# Side-chain swaps in a nanobody against a MIP18 family-like domain

The target is a bacterial MIP18 family-like domain-containing protein.

Target sequence: MRDAFRSVYDPEFGVSVEDLGLIYDIRVDSGGRAMIEMTLTSMYCPAGEVILAGVQAAARAVPGVTDVEVSLVWTPAWTPDRLSAEARRQLGWGGTSLQG

Starting nanobody, numbered sequentially along its chain: EVQLVESGGGLVQAGGSLRLSCAASGFTYSILHTTWYRQAPGKEREWVAAIDKYGGTTYADSVKGRFTISRDNSKNTVYLQMNSLKPEDTAVYYCNVFLRLSRRTWRDYWGQGTQVTVSS

Predicted starting complex, target first:
């Protein structure tokens, strides 16, 4: 399931939600309900609903998933430390200092 | 508590038209998007069309130009207008709504399905 989220992009960054580190937890129960806990890069992200819809669509497409629930959480707060190596490279942060 | 009711299916001759409805109730927040799927006997469920809360629409290539998805926000109802129907459109049609349940939680829900049969 986590690989499915590599096709869901944050339109502000052009980077997948998986590579941004927005997906905090993924559970699928015995009835096929996927329960996804995620965040956004800020509370004021104008693309938040687009990202939520993309996450639902990607999770729904996974074999065995019948229903999708997405919870938006703000703790722990997202920071750039959550970026994947690929995301750091795409944003120009790869191999350089970690200062903001 | 959340309820979806699909309607508008039936038997129609090839070249005919039907309008499907998906009416949603039992929630206090808003719908983010609604998606129509269909499933023919012995086949996998196929994505057909979607409409988001901003009115953006998308369609499967097999139905582009023939099907139109629309929404009436005053009734929390989404419609699928199906024109120029073909026998290969025969299927049970399902709506799926992704809606906000609370300040922090969104969940999808499925309708019961409505049968569309297109005869030659």
């Amino acid at each position: 399931m986590r690989d499915a989220f590599r096709s869901v992009y944050d339109p502000e960054f052009g980077v997948s939600v998986e590579d941004l580190g927005l997906i905090y937890d993924i559970r699928v129960d015995s009835g096929g309900r996927a329960m996804i806990e995620m965040t956004l890069t800020s509370m004021y992200c104008p693309a938040g609903e687009v990202i939520l819809a993309g996450v639902q669509a990607a999770a729904r497409a996974v074999p065995g998933v019948t229903d999708v629930e997405v919870s938006l959480v703000w703790t722990p707060a997202w920071t750039p430390d959550r970026l994947s190596a690929e995301a750091r490279r795409q944003l120009g942060w790869g191999g350089t200092s970690l200062q903001g | 508590e959340v309820q979806l009711v699909e309607s508008g299916g039936g038997l129609v001759q090839a070249g005919g038209s039907l309008r499907l409805s998906c009416a949603a109730s039992g929630f206090t927040y808003s719908i983010l998007h609604t998606t129509w799927y269909r499933q023919a006997p012995g086949k996998e469920r196929e994505w057909v069309a979607a409409i988001d809360k901003y009115g953006g629409t998308t369609y499967a290539d097999s139905v582009k130009g023939r099907f139109t998805i629309s929404r009436d926000n005053s009734k929390n109802t989404v419609y699928l207008q199906m024109n120029s129907l073909k026998p290969e459109d025969t299927a049970v049609y399902y709506c799926n709504v992704f809606l906000r349940l609370s300040r922090r939680t969104w969940r999808d829900y499925w309708g019961q399905g409505t049968q569309v049969t297109v005869s030659s």

All structures and changes in binding described here are computational predictions, and none has been confirmed by measurement.

## F98T

Swapping F98 in the binder's CDR3 for threonine ranks far lower than the starting design, the first baseline. The phenylalanine ring rests against Q56 in a target helix and V70 in a target strand. Threonine is probably too small to span the two, and the variant cannot be placed reliably on the target. F98 stays.

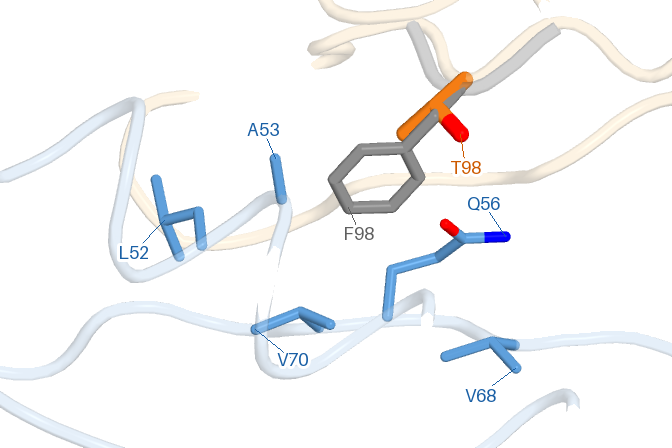
F98T overlaid on the earlier pose near target L52, A53, Q56 and V70, with the old side chain gray, the new one orange and target residues blue. Throughout, dashed lines are the polar contacts of just the one model drawn; the text goes by what most predictions agree on, which may be fewer bonds.

## L32H, K53L and R107D

This variant scores below the baseline, and its binding mode is uncertain. In the baseline, L32 of CDR1 and K53 of CDR2 both lie against target E49, the lysine forming a salt bridge that leucine cannot. R107 of CDR3 touches target R33 and E69, so aspartate could trade repulsion from one for repulsion from the other. The effects cannot be separated, and all three swaps are dropped.

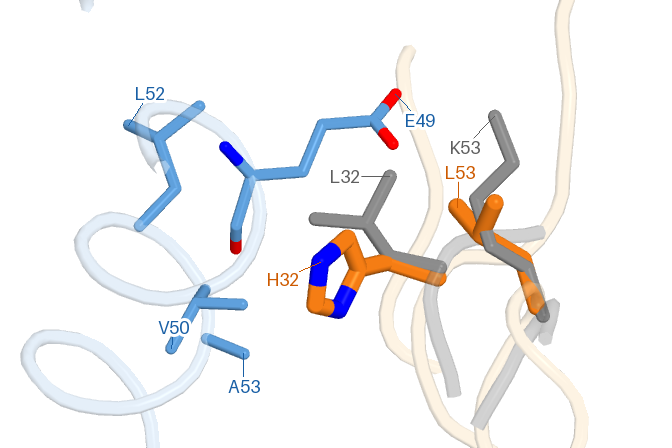
L32H and K53L overlaid on the earlier pose beside target E49, V50, L52 and A53.

## L101N, R103S and R104G

Together these CDR3 swaps are predicted to diminish binding sharply, leaving no dependable model of the complex. Binder L101 and R103 have no persistent target contact, while R104 hydrogen-bonds to target L72 backbone to backbone. Glycine could still make that bond, so lost contacts offer little explanation; a more flexible loop is one possibility. None is kept.

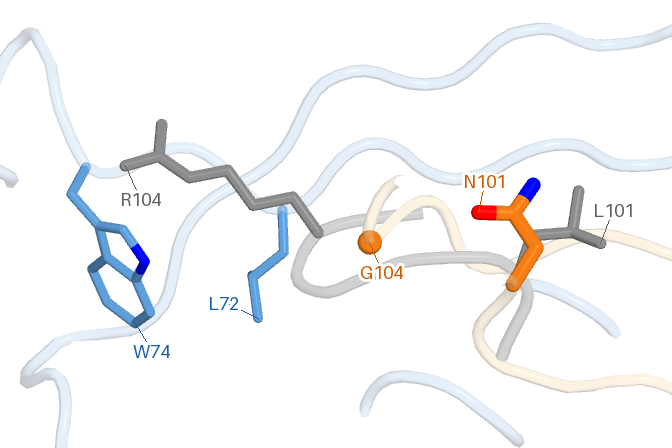
R104G and L101N near target L72 and W74.

## L32S, F98L and T105I

Predicted affinity is much lower with these swaps, and the binder finds no settled position. Serine shortens the side chain touching target E49, leucine replaces the ring against Q56 and V70, and isoleucine removes a hydroxyl beside E69. Reduced packing is a plausible cause, though no one swap can be blamed. The baseline stands.

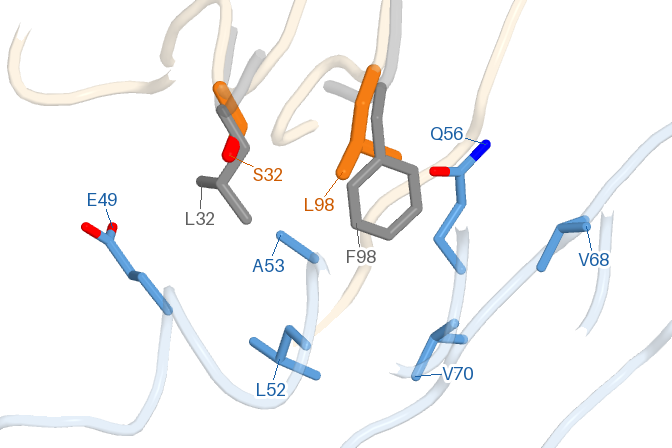
F98L and L32S overlaid on the earlier pose near target E49, Q56 and V70.

## W106L

Leucine at CDR3 position 106 scores far below the baseline. The tryptophan covers target L52 and L72 while its backbone pairs with that of V70. Leucine is hydrophobic too, but probably cannot cover as much of this patch, and the modelled complex becomes unreliable. W106 is retained.

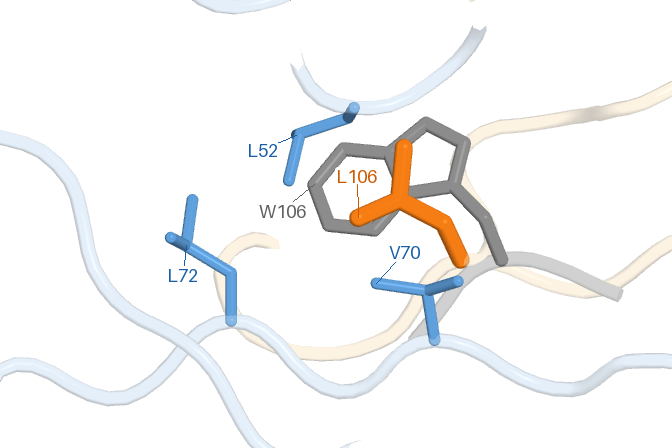
W106L with target L52, V70 and L72.

## F98M

With methionine at binder position 98, predicted affinity decreases steeply and no clear binding mode emerges. Methionine offers nonpolar bulk, but as a flexible chain. The surface at target Q56 and V70 seems to prefer phenylalanine's flat, rigid ring, which stays.

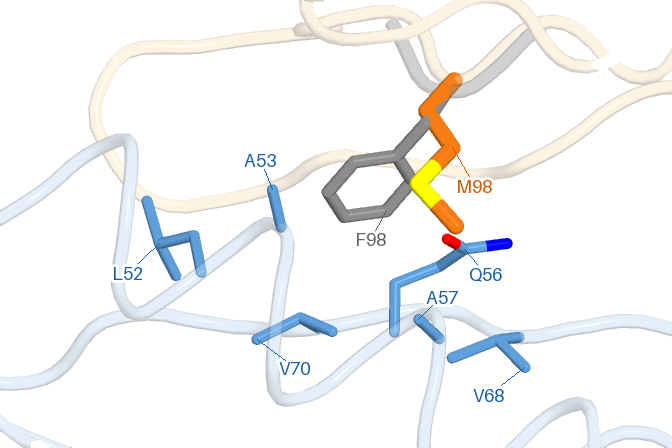
F98M overlaid on the earlier pose near target L52, A53, Q56 and V70.

## Y54W

This CDR2 swap is predicted to boost binding. Tyrosine hydrogen-bonds to target E49, whereas tryptophan lies against both E49 and its helix neighbor V50. An exposed hydrogen bond must compete with water, so burying more nonpolar surface may be the better bargain here. The variant becomes the baseline.

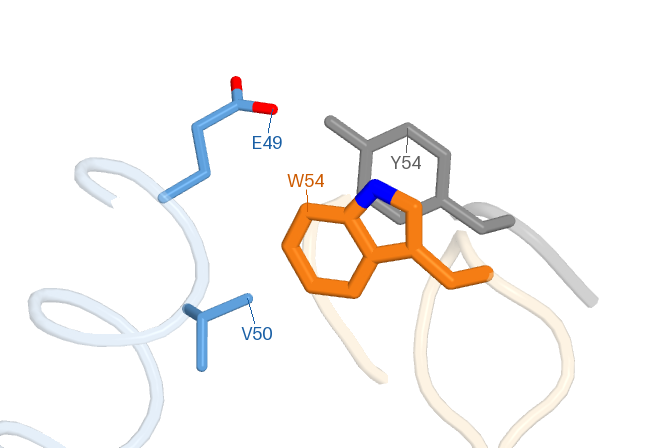
Y54W beside target E49 and V50.

## N96L

Leucine at the base of CDR3 ranks about level with the baseline. Binder N96 only grazes target Q56, whereas L96 leans on R60. Framework Y37 also reaches R60, and binder D108 settles against Q56 and loses its close approach to the like-charged target D67. These changes look favorable but bring no clear predicted gain, so the swap is not adopted.

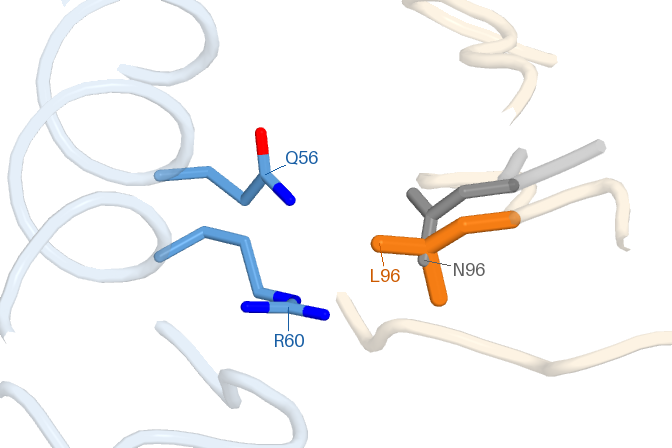
N96L near target Q56 and R60.

## D108E

Lengthening this CDR3 side chain ranks far lower, with no trustworthy placement of the binder. D108 hydrogen-bonds to target Q56, fits against D67 and V68, and bonds to the V68 backbone through both its own backbone and its side chain. Glutamate keeps the charge, but its extra methylene probably pushes the carboxylate out of register. D108 stays.

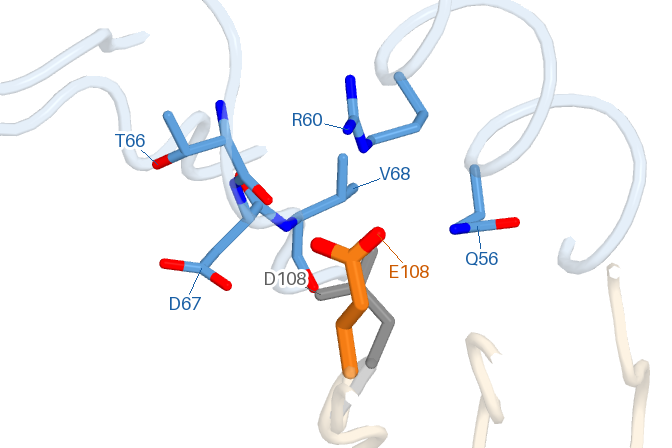
D108E overlaid on the earlier pose near target Q56, D67 and V68.

## H33S, W54Y and D108V

Predicted affinity decreases greatly for this combination, whose position on the target is unresolved. It removes the CDR1 histidine that touches target A53 and hydrogen-bonds to Q56, the tryptophan against E49 and V50, and the carboxylate bonded to Q56 and V68. Valine has no side-chain hydrogen bonds to offer, but any of the swaps may contribute. All are discarded.

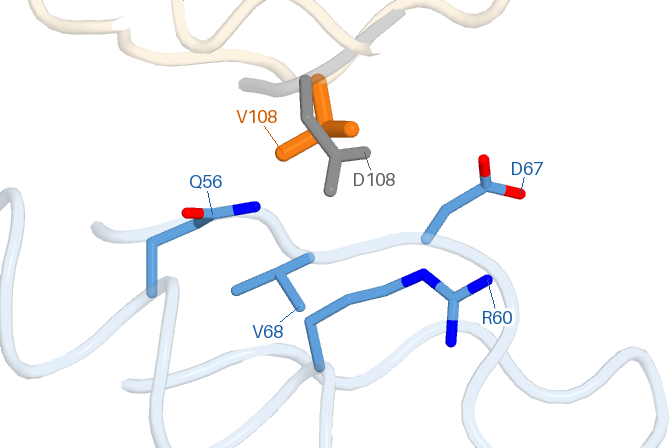
D108V overlaid on the earlier pose near target Q56, D67 and V68.

## F98E

Glutamate at binder position 98 scores far below the baseline and yields no convincing complex. In this baseline the ring nestles among target L52, A53, Q56 and V70. Burying a charge in such mostly nonpolar surroundings is likely to be costly, and F98 remains.

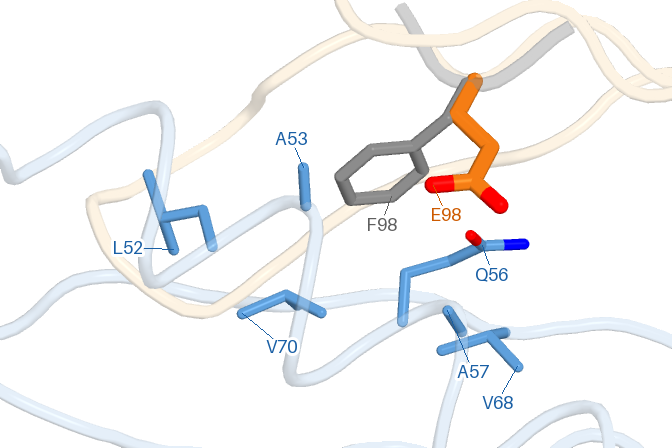
F98E overlaid on the earlier pose among target L52, A53, Q56 and V70.

## S30N, H33T and R104L

Predicted affinity is higher with these swaps. In CDR1, S30 only brushes target E49, and N30 has no steady contact in this model. T33 gives up the histidine's hydrogen bond to Q56 and just skims A53. In CDR3, L104 preserves the backbone bond to target L72, while framework Y37 gains contact with R60.

The contacts do not readily explain the gain, and no single swap can claim it, although the histidine is evidently dispensable in this combination. All three enter the baseline.

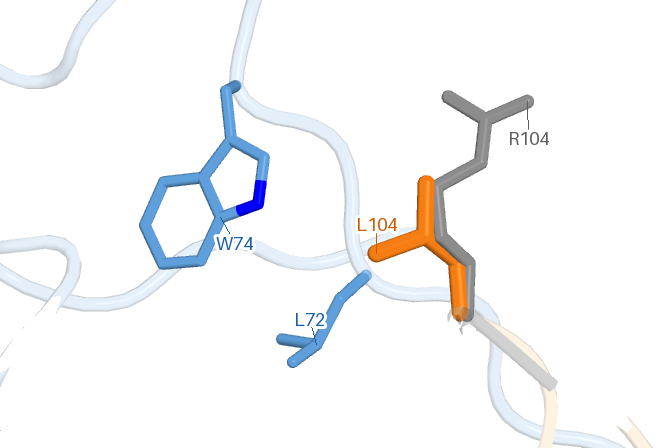
R104L near target L72 and W74.

## L32D, F98Y and L104P

This variant ranks far lower, and its binding mode is undetermined. Aspartate puts a negative charge beside target E49, and tyrosine adds a hydroxyl to the ring enclosed by L52, A53, Q56 and V70. Proline lacks a backbone NH and could disturb the pairing with target L72. Each is a plausible liability, and none is carried forward.

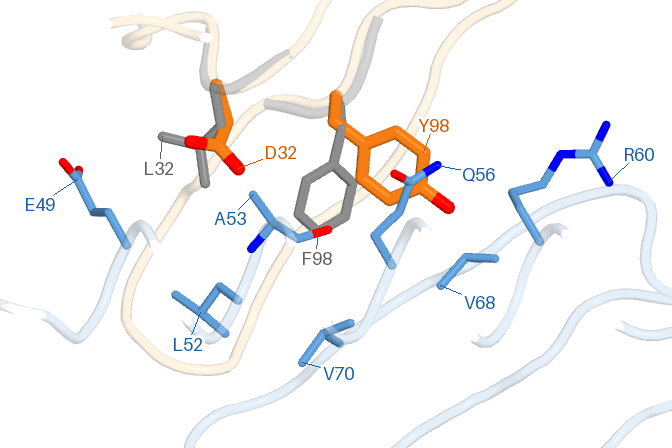
F98Y and L32D overlaid on the earlier pose near target E49, L52, Q56 and V70.

## N96L with N30, T33 and L104

On this baseline, N96L increases predicted affinity. Leucine again replaces a glancing contact with target Q56 by packing against R60, and binder D108 again settles against Q56. Close like-charge pairings disappear between binder R45 and target R60 and between binder D108 and target D67, though framework W110 loses a hydrogen bond to D67.

The same swap was neutral earlier, so its value appears to depend on the rest of the binder, perhaps on the three swaps adopted in between. L96 joins the baseline.

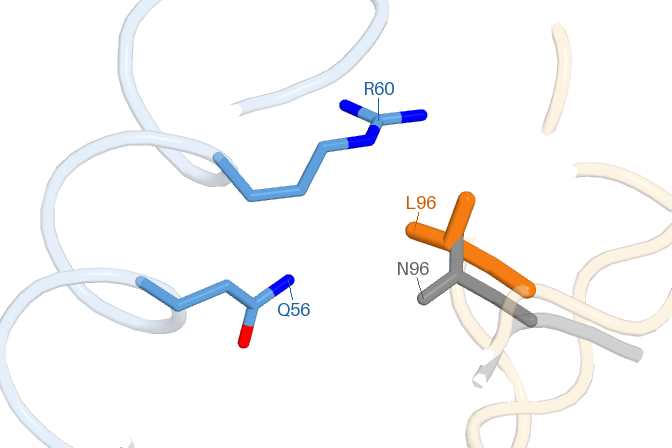
N96L beside target Q56 and R60.

## L96I

Isoleucine at binder position 96 is predicted to diminish binding greatly. It loses leucine's contact with target R60, although binder T35 now reaches that residue and W110 regains its bond to D67. Binder F98 loses contact with A53, N30 loses a hydrogen bond it makes to E49 in this baseline, and D108 packs less against Q56 and again nears D67. Branching closer to the backbone may unsettle the wider fit. L96 stays.

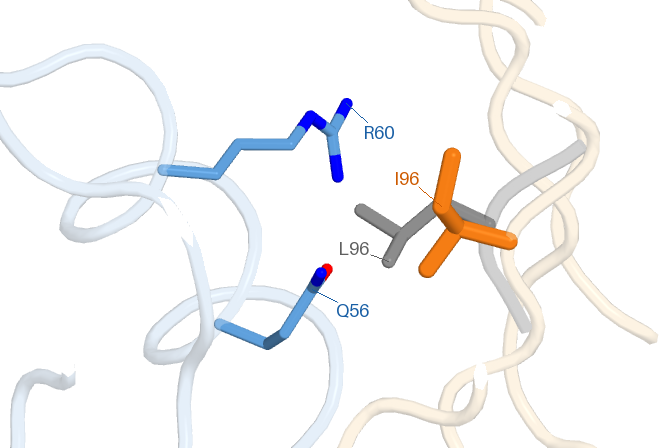
L96I near target Q56 and R60.

## W106V

Valine at binder position 106 scores below the baseline. The backbone bond to target V70 survives, but side-chain contact with L52 and L72 is lost. Binder L104 now touches L72 and R100 forms a salt bridge with E49, apparently without making up the difference. As with leucine, a smaller hydrophobe seems a poor substitute, and W106 is kept.

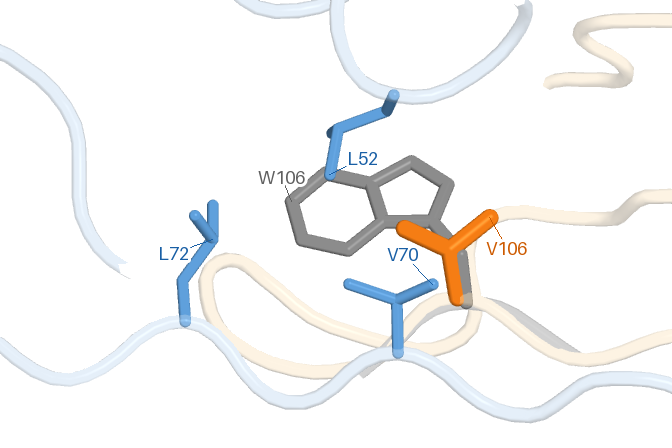
W106V with target L52, V70 and L72.

## R107Q

Predicted affinity is much lower with glutamine at this CDR3 position. The baseline arginine forms a salt bridge with target E69 despite lying near the positive target R33. Glutamine removes both charge interactions and makes only slight contact with V68 and E69. Binder N30 also loses its bond to E49 and D108 its packing against D67, while W110 gains a bond to D67. The salt bridge seems to outweigh the repulsion, and R107 stays.

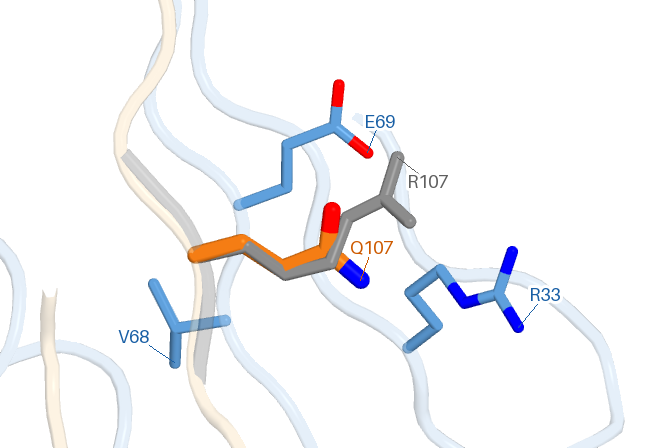
R107Q near target R33, V68 and E69.

## W54Y

Returning binder position 54 to tyrosine ranks lower. The hydrogen bond to target E49 reappears and binder R107 gains contact with target R33, but tryptophan's packing against E49 and V50 is gone. This mirrors the forward swap and supports a preference for the broader ring. W54 is retained.

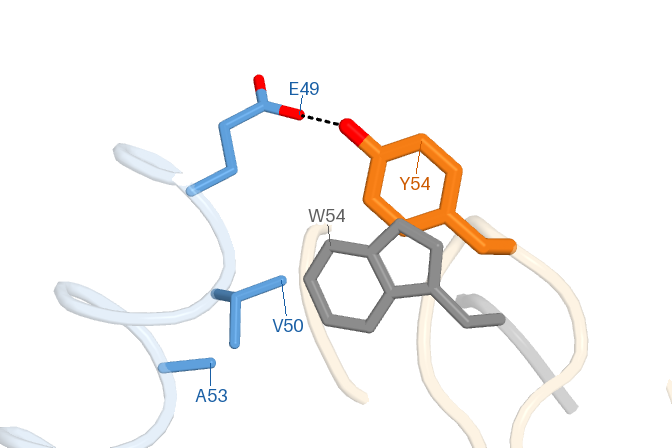
W54Y beside target E49, V50 and A53.

## L96F

Phenylalanine at binder position 96 scores far below the baseline. Like leucine, it lies against target R60, so the contacts do not explain the drop. Considered alongside isoleucine, it suggests that this position depends on shape as well as hydrophobicity. L96 stays.

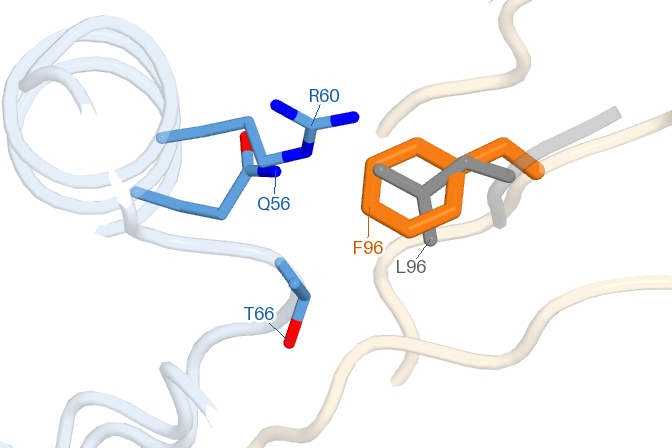
L96F near target Q56, R60 and T66.

## The resulting design

The best design carries S30N, H33T, Y54W, N96L and R104L. It ranks far higher than the starting nanobody, and its interface is modelled with confidence.

Final sequence: EVQLVESGGGLVQAGGSLRLSCAASGFTYNILTTTWYRQAPGKEREWVAAIDKWGGTTYADSVKGRFTISRDNSKNTVYLQMNSLKPEDTAVYYCLVFLRLSRLTWRDYWGQGTQVTVSS

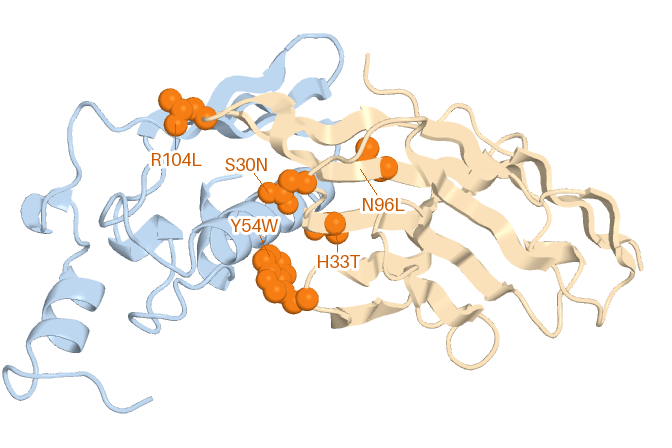
The whole final complex, with the target pale blue, the binder pale orange and side chains that differ from the start as orange spheres.

## What this target wants from a binder

The predictions favor a CDR3 that pairs with the target's strand, backbone to backbone, from binder positions 104, 106 and 108 to target L72, V70 and V68. Along that stretch they favor tryptophan at 106 to cover L52 and L72, arginine at 107 to bridge to E69, and aspartate at 108 to hydrogen-bond with Q56 and V68. Phenylalanine at 98 fills the space between helix and strand.

At target E49 and V50, the preferred design places tryptophan at 54, with L32 touching E49, K53 supplying a salt bridge and N30 a hydrogen bond, though these last three were never changed alone. Target R60 is met by leucine at 96, whose benefit depends on context, and by framework Y37 and W110.

The predictions argue against smaller, flexible or charged replacements for F98, shrinking W106, neutralizing R107, lengthening D108, and isoleucine or phenylalanine at 96. Glycine or proline at 104 and an acid at 32 are suspect only from combined swaps. At the central positions, matching charge or hydrophobicity is not enough: the predictions also favor a particular length and shape.